Biochemist: The target is small ribosomal subunit protein bS16: MVRIRLRRVGAKKKPSYRIVVAPKEAPRDGRFIEILGYYNPRTEPETVEVKLDRAAYWLSVGAQPSEPVARMFRRLNLLDENGRPIPLSQDNAETQSNGDASAVSASAA

The starting binder is a nanobody, numbered sequentially along its chain: DVQLVESGGGLVQPGGSLRLSCAASGFTVIDYSMGWFRQAPGKEREFIGAIKGRERTLFYAVSEWGRFTISRDNSKNTLYLQMNSLRPEDTAVYYCAASRRDARYNAEPWDYWGQGTLVTVSS

Modelled complex:
């Protein structure tokens, strides 16, 4: 079983975080399998970086995100509100509005 | 002959939603960092977020994180910004930008800019 969690990095008084895939038994600062991204709370505003295709892959094979990572992934539409993985499409277009542009695009297809 | 053309701006009531589009020509969007910026009247230009590369590496400014979603349609060579729960303080000109380099935020340089699309959120 693997987990997806934040790993603190950066200078002592300048914390930032990697989003990593790691074995369930690994220590927080120990071995990891893959870096999925980066979270920098020190930028204004704060920023997050995620390799969407890699994150979606690991979620699809059962990797368990920690609660902070799960919140990030729900906001990025990698997880639904029930914590289930959302498969990536070309444009992640599940969040369509019912507006005019949607109607025009459908007719052009 | 790189062009970025934004569309989808307009007037919307608070709490409403808009989807902005940025059609790219002259390059393939998967080879570039593509990002959204905005500039409210009297304020400095603000980075919203960006997508780069084939892995769709996504950067967000956290303050917009829960309300705005950036996506990319490679087959249409288009970048999108879905904006939900809009507030009057979201009123701004929204810009699409592109860079061949690893642009994460409002770091110079972004190589190409669209002309912008105005979003007005008012009651």
């Amino acid at each position: 079983m693997v987990r997806i969690r934040l790993r603190r990095v950066g200078a002592k008084k300048k914390p930032s975080y990697r989003i990593v895939v790691a074995p369930k038994e690994a220590p927080r600062d120990g071995r990891f399998i893959e870096i999925l991204g980066y979270y920098n709370p020190r930028t204004e505003p704060e920023t997050v970086e995620v390799k969407l295709d890699r994150a979606a892959y690991w979620l699809s094979v059962g990797a368990q995100p920690s609660e902070p990572v799960a919140r990030m992934f729900r906001r990025l539409n990698l997880l639904d509100e029930n914590g289930r993985p959302i498969p990536l499409s070309q444009d992640n277009a599940e969040t369509q509005s019912n507006g005019d542009a949607s109607a025009v695009s459908a007719s052009a297809a | 002959d790189v062009q970025l053309v934004e569309s989808g701006g307009g007037l919307v009531q608070p709490g409403g939603s808009l989807r902005l589009s940025c059609a790219a020509s002259g390059f393939t969007v998967i080879d570039y960092s593509m990002g959204w910026f905005r500039q409210a009247p009297g304020k400095e230009r603000e980075f919203i977020g960006a997508i780069k590369g084939r892995e769709r590496t996504l950067f967000y400014a956290v303050s917009e994180w829960g309300r705005f979603t950036i996506s990319r349609d490679n087959s249409k060579n288009t970048l999108y910004l879905q904006m939900n729960s809009l507030r009057p303080e979201d009123t701004a000109v929204y810009y699409c930008a592109a860079s061949r380099r690893d642009a994460r935020y409002n770091a110079e340089p972004w190589d190409y800019w669209g002309q912008g699309t105005l979003v007005t959120v008012s009651s």

Structural biologist: The structures and binding effects here are model predictions, so experiments might show something different.

Biochemist: Can you tell me whether R56->W with T57->Y, in the binder's CDR2, damages the interface?

Structural biologist: Yes, binding likely suffers. In the parent, R56 forms a salt bridge with target D53 and hydrogen bonds to the target backbone at L52, S89 and Q90, while T57 rests against target E49. The variant cannot be placed reliably, and neither mutation can be singled out.

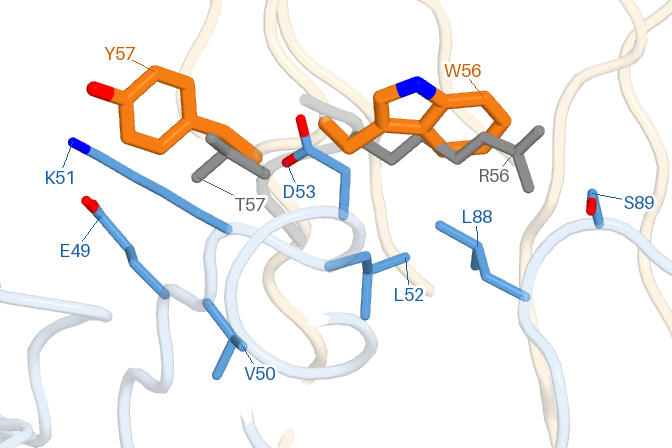
R56->W and T57->Y near target E49, L52 and D53, with old side chains gray, new ones orange and target residues blue. Each close-up shows one of several predicted models, with close polar atoms joined by dashes; the text goes by what most predictions agree on, which may be fewer bonds.

Biochemist: Suppose T57->Y is paired with E55->H, also in CDR2. What happens to binding?

Structural biologist: Predicted binding decreases. The parent's E55 hydrogen bonds, backbone to backbone, with target L52 and D53. Histidine could in principle do the same, but no dependable pose emerges to show what changes.

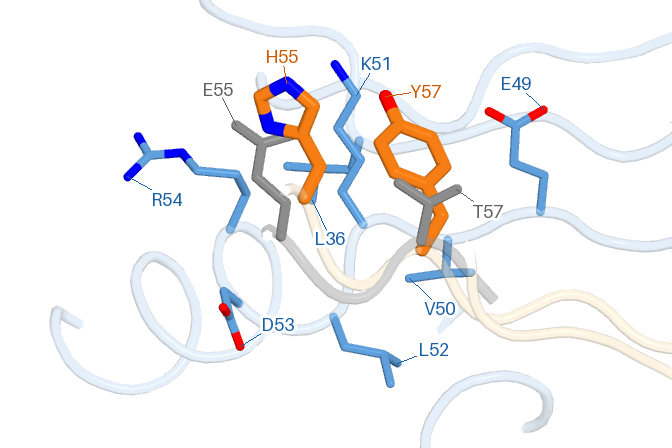
E55->H and T57->Y overlaid on the parent's pose, near target E49, K51 and D53.

Biochemist: Is R56->H, with R104->F in CDR3, predicted to strengthen or weaken binding?

Structural biologist: Predicted to weaken it. These arginines form salt bridges with target D53 and E49, respectively. Losing positive charge beside those acids is a plausible cause, though the variant's placement is uncertain.

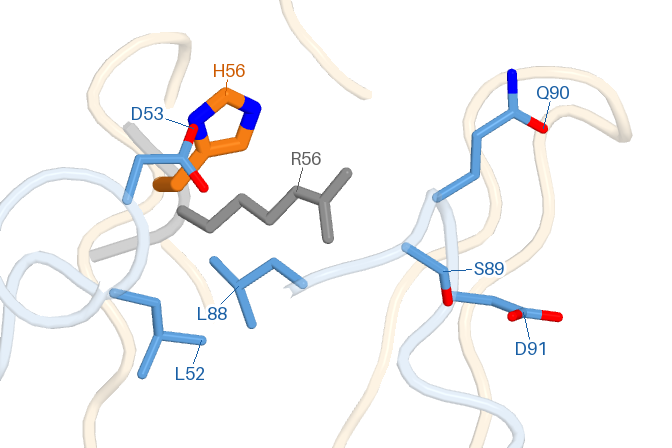
R56->H overlaid on the parent's pose, near target L52, D53 and S89.

Biochemist: Does L58->M in CDR2, with R104->Y, weaken the interaction?

Structural biologist: No, the modelled interaction is essentially unaffected, and the parent stays. Binder L58 lies against target L52 and pairs its backbone with target V50. Methionine remains hydrophobic, and R104's salt bridge may be dispensable, but without a trustworthy pose that is tentative.

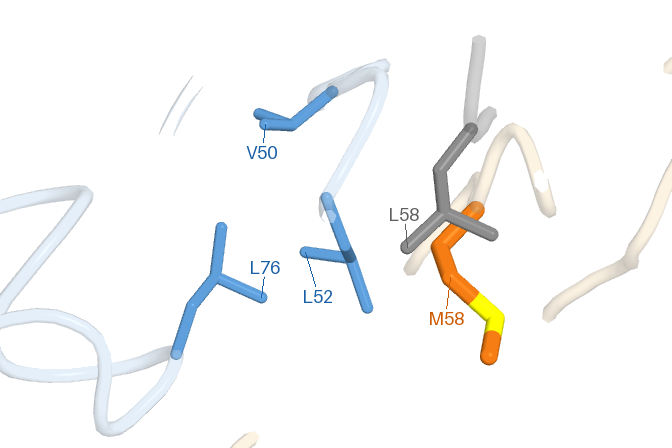
L58->M beside target V50, L52 and L76.

Biochemist: Does the CDR2 variant R54->N with L58->F weaken or strengthen the association?

Structural biologist: It is expected to weaken it. Binder R54 only grazes target D53, whereas L58 sits against target L52. A rigid ring may fit poorly there, but the new geometry is unresolved and either mutation could be responsible.

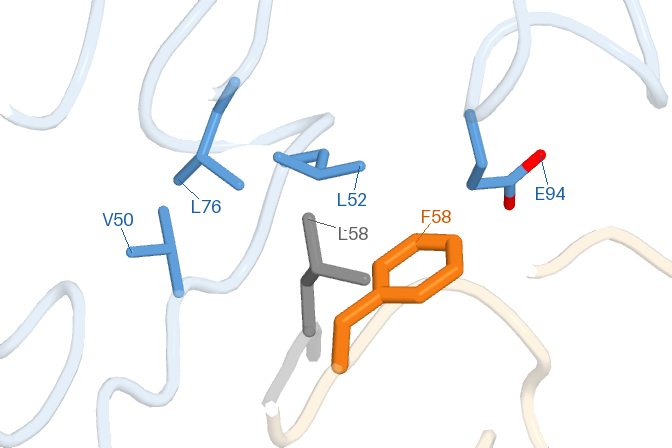
L58->F beside target V50, L52 and L76.

Biochemist: Would L58->R alone damage the interface?

Structural biologist: Yes, binding likely suffers. No clear pose emerges, but I infer that a long, charged side chain is a poor neighbor for the target's hydrophobic L52.

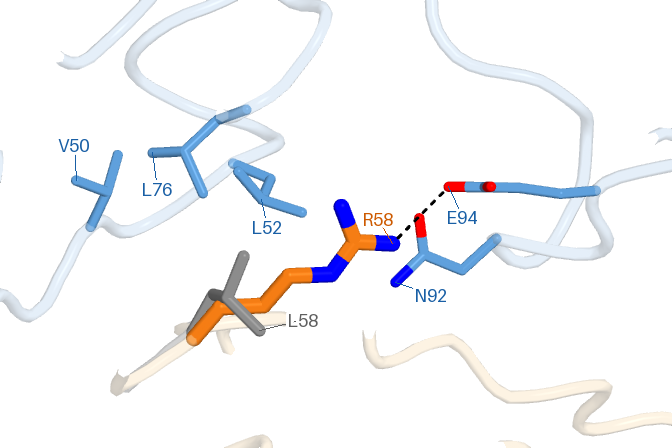
L58->R near target V50, L52 and L76.

Biochemist: What happens to binding with E55->D?

Structural biologist: Predicted binding stays put, so the parent is kept. The backbone bonds to target L52 and D53 give way to glancing contacts with target K51, L52 and D53, and binder R56 stops leaning on L52. The contacts don't explain why those losses are tolerated.

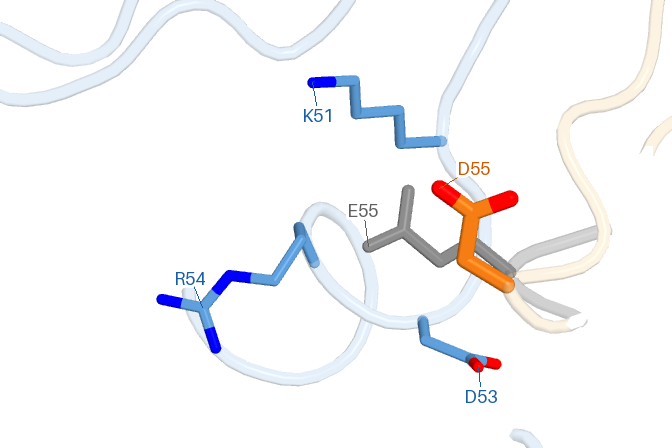
E55->D near target K51, D53 and R54.

Biochemist: Is S33->A in CDR1, with F59->R in CDR2, predicted to strengthen or weaken binding?

Structural biologist: Predicted to strengthen it, and this variant becomes the parent. F59 merely rests on target E49; arginine keeps that contact, adds a salt bridge to it and hydrogen bonds to target Y38. Binder R56 also gains a salt bridge with target D91. Position 33 has no lasting target contact either way, so charge pairing is the likelier explanation, though the two mutations aren't separated.

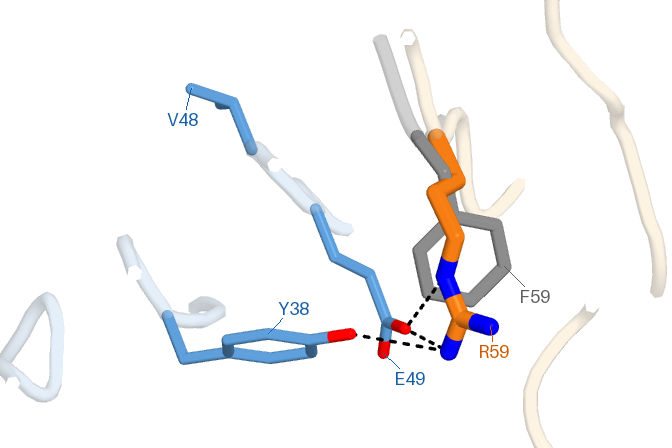
F59->R beside target Y38, V48 and E49.

Biochemist: Does L58->V weaken the new parent's interaction with the target?

Structural biologist: No, the computed interaction tightens greatly, and valine is carried forward. Like leucine, it bonds to the backbone of target V50 and touches target L52, so the contacts don't explain the gain. Perhaps a compact, beta-branched residue better suits pairing with the target's strand.

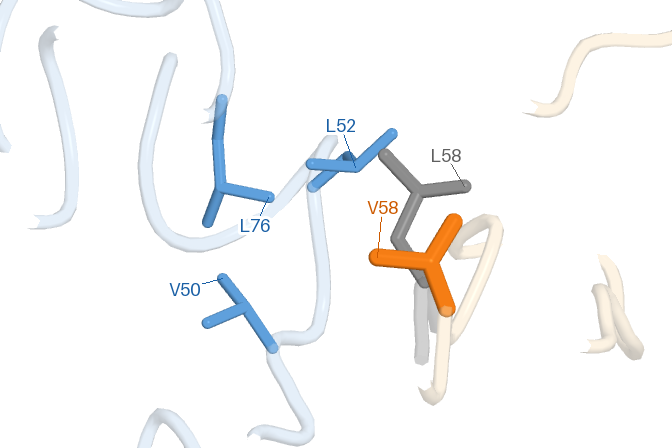
L58->V beside target V50, L52 and L76.

Biochemist: Does I30->R in CDR1, with R100->E in CDR3, weaken or strengthen the association?

Structural biologist: It strengthens the predicted association, and both mutations join the parent. I30 has no stable target contact, and R30 only brushes target E94. Binder position 100 makes no persistent contact before or after, leaving the improvement largely unexplained.

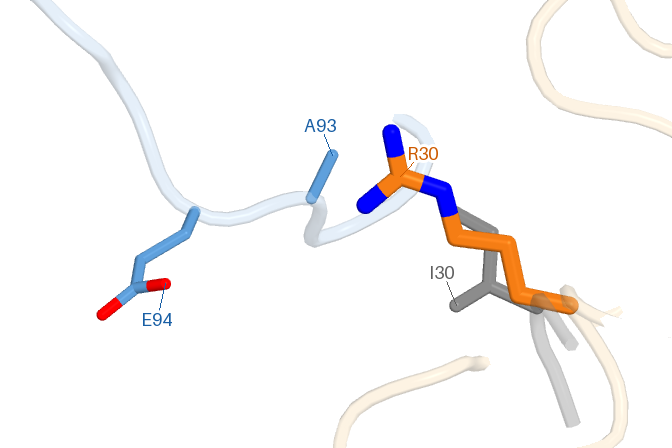
I30->R near target A93 and E94.

Biochemist: Can you tell me whether V58->L with R59->Y damages the interface?

Structural biologist: Yes, binding likely suffers badly. Leucine keeps valine's contacts, while tyrosine still touches target E49 but cannot form the salt bridge. The pose shifts: binder Y105 meets target T47, but binder T57 leaves target K51 and binder N74 loses its hydrogen bond to the backbone of target D91. Both mutations may contribute.

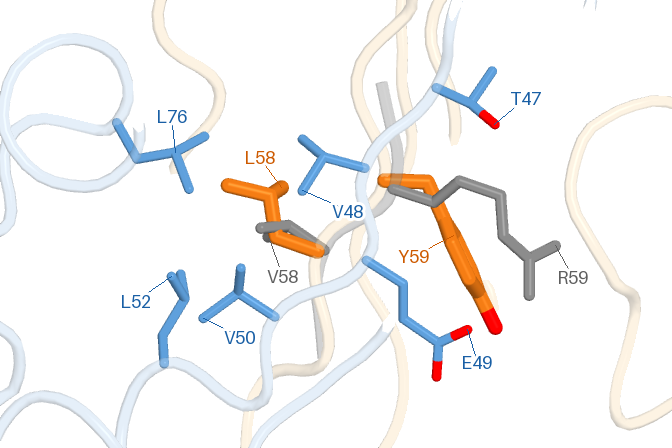
V58->L and R59->Y near target E49, V50 and L52.

Biochemist: Suppose R59->Q goes in alone. What happens to binding?

Structural biologist: Modelled binding decreases. Glutamine stays against target E49 without the salt bridge, and binder W65 loses contact with target L76. This single mutation suggests that the positive charge at 59 matters beyond simple packing.

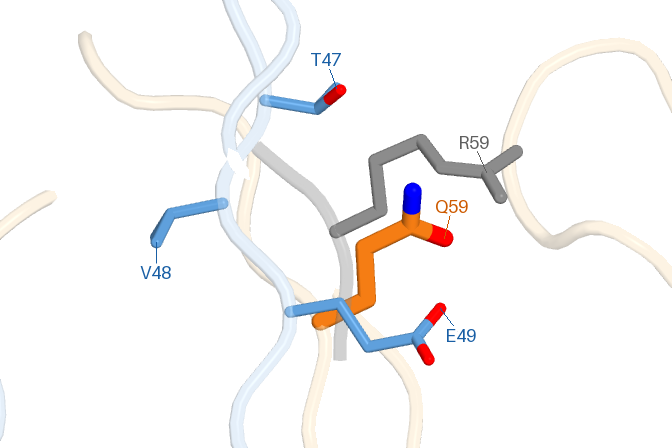
R59->Q beside target T47, V48 and E49.

Biochemist: Is R56->W by itself predicted to strengthen or weaken binding?

Structural biologist: Predicted to weaken it sharply. In this parent, R56 nestles against target L52, L88 and D91, pairs with target D53's charge and hydrogen bonds to the target backbone at L52 and S89. Bulky, neutral tryptophan presumably cannot reproduce that combination, and the variant has no convincing pose.

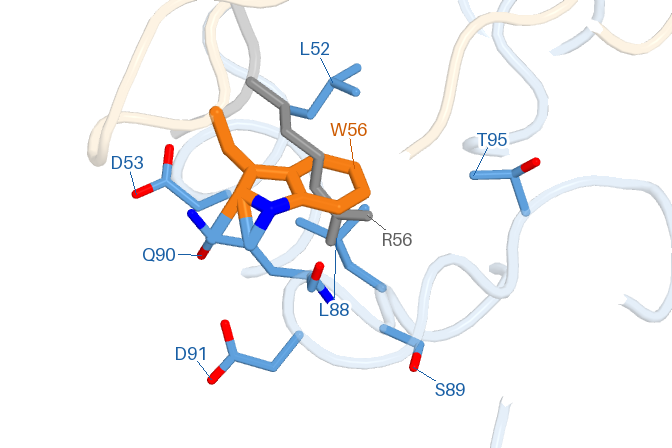
R56->W among target L52, D53, L88, S89 and D91.

Biochemist: Does R56->T weaken the interaction?

Structural biologist: Yes, it greatly weakens the predicted interaction. The binder's placement is uncertain, but threonine lacks the charge to pair with target D53 and is probably too short to reach target S89.

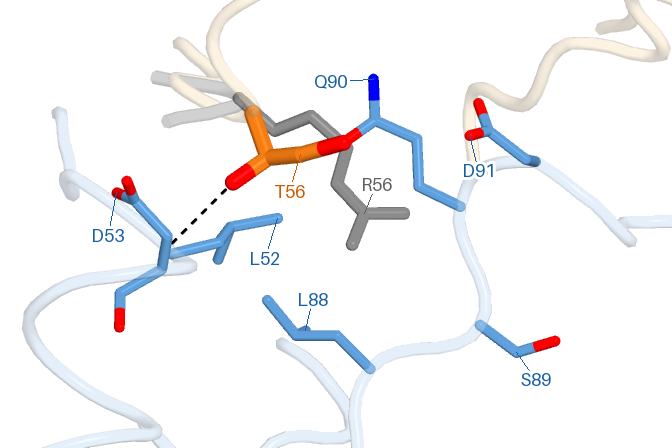
R56->T among target L52, D53, L88 and S89.

Biochemist: Does R56->Y with R59->F weaken or strengthen the association?

Structural biologist: It is expected to weaken it severely. The aromatic rings replace the arginines that pair with target D53 and E49. That fits a need for positive charge at these positions, although the new contacts cannot be assigned reliably.

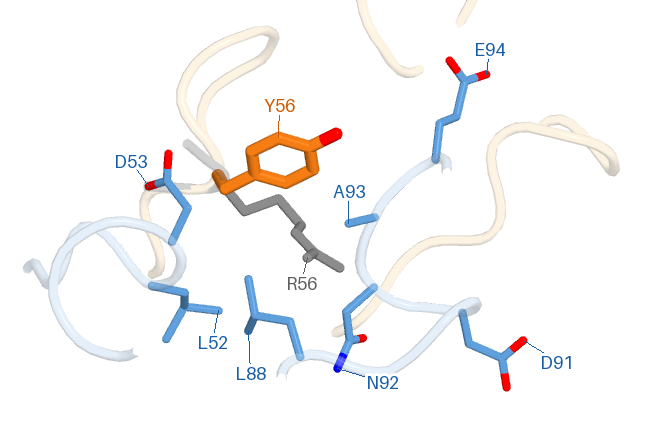
R56->Y near target L52, D53, L88 and D91.

Biochemist: Would R30->K with R56->L damage the interface?

Structural biologist: Yes, binding likely suffers heavily. K30 grazes target E94 as arginine does. L56 keeps the backbone bond to target L52 and lies against target D53 and N92, but loses the salt bridge and the bond to target S89. Binder E55 also loses its bond to target L52 and its contact with target R54, and binder R72 its salt bridge with target D91. Given the single mutations at 56, I suspect the leucine.

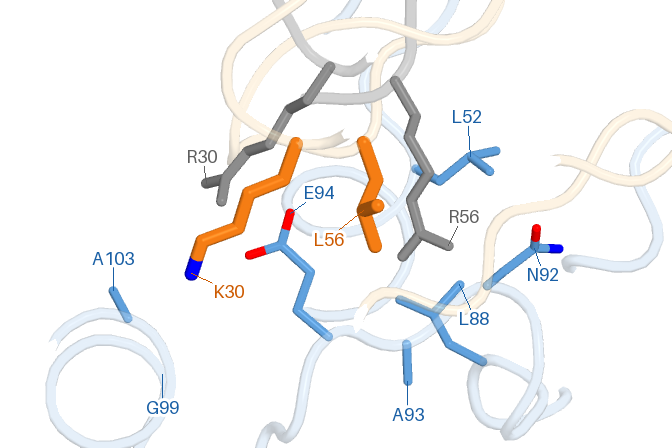
R56->L and R30->K near target L52, L88, N92 and E94.

Biochemist: Which design comes out best overall?

Structural biologist: The one carrying I30->R, S33->A, L58->V, F59->R and R100->E. Its interface is confidently modelled, and it is predicted to bind far better than the start: DVQLVESGGGLVQPGGSLRLSCAASGFTVRDYAMGWFRQAPGKEREFIGAIKGRERTVRYAVSEWGRFTISRDNSKNTLYLQMNSLRPEDTAVYYCAASERDARYNAEPWDYWGQGTLVTVSS

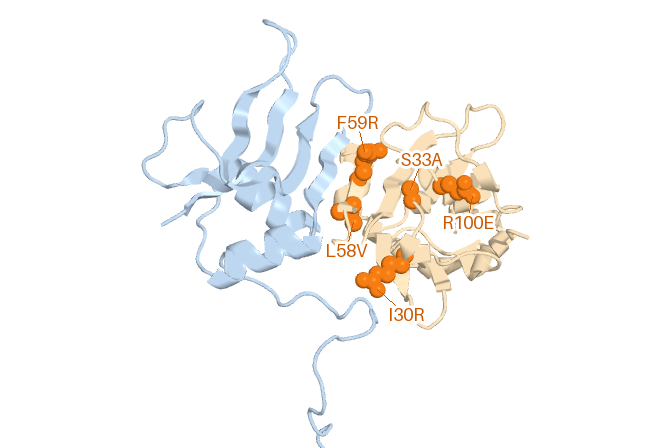
The final complex, with the target pale blue, the binder pale orange and side chains that differ from the start as orange spheres.

Biochemist: So what does this target want from a binder?

Structural biologist: The predictions favor CDR2 and the adjoining framework running along the target's strand, with binder E55, R56, V58, Y60 and V62 making backbone hydrogen bonds between target E46 and D53. They favor arginine at binder 56 and 59, facing target D53 and E49, and a compact valine at 58 against target L52.

The framework adds aromatic packing, with Y60 on target L76 and W65 on target V48, M72, R75 and L76, while binder R72 and N74 make polar contacts with target D91. No variant probes those four positions, and the individual roles of binder 30, 33 and 100 remain unclear.

The predictions argue against replacing binder R56, whether with an aromatic, aliphatic or small polar residue, against removing the charge at 59, and against arginine, or possibly a bulky ring, at 58.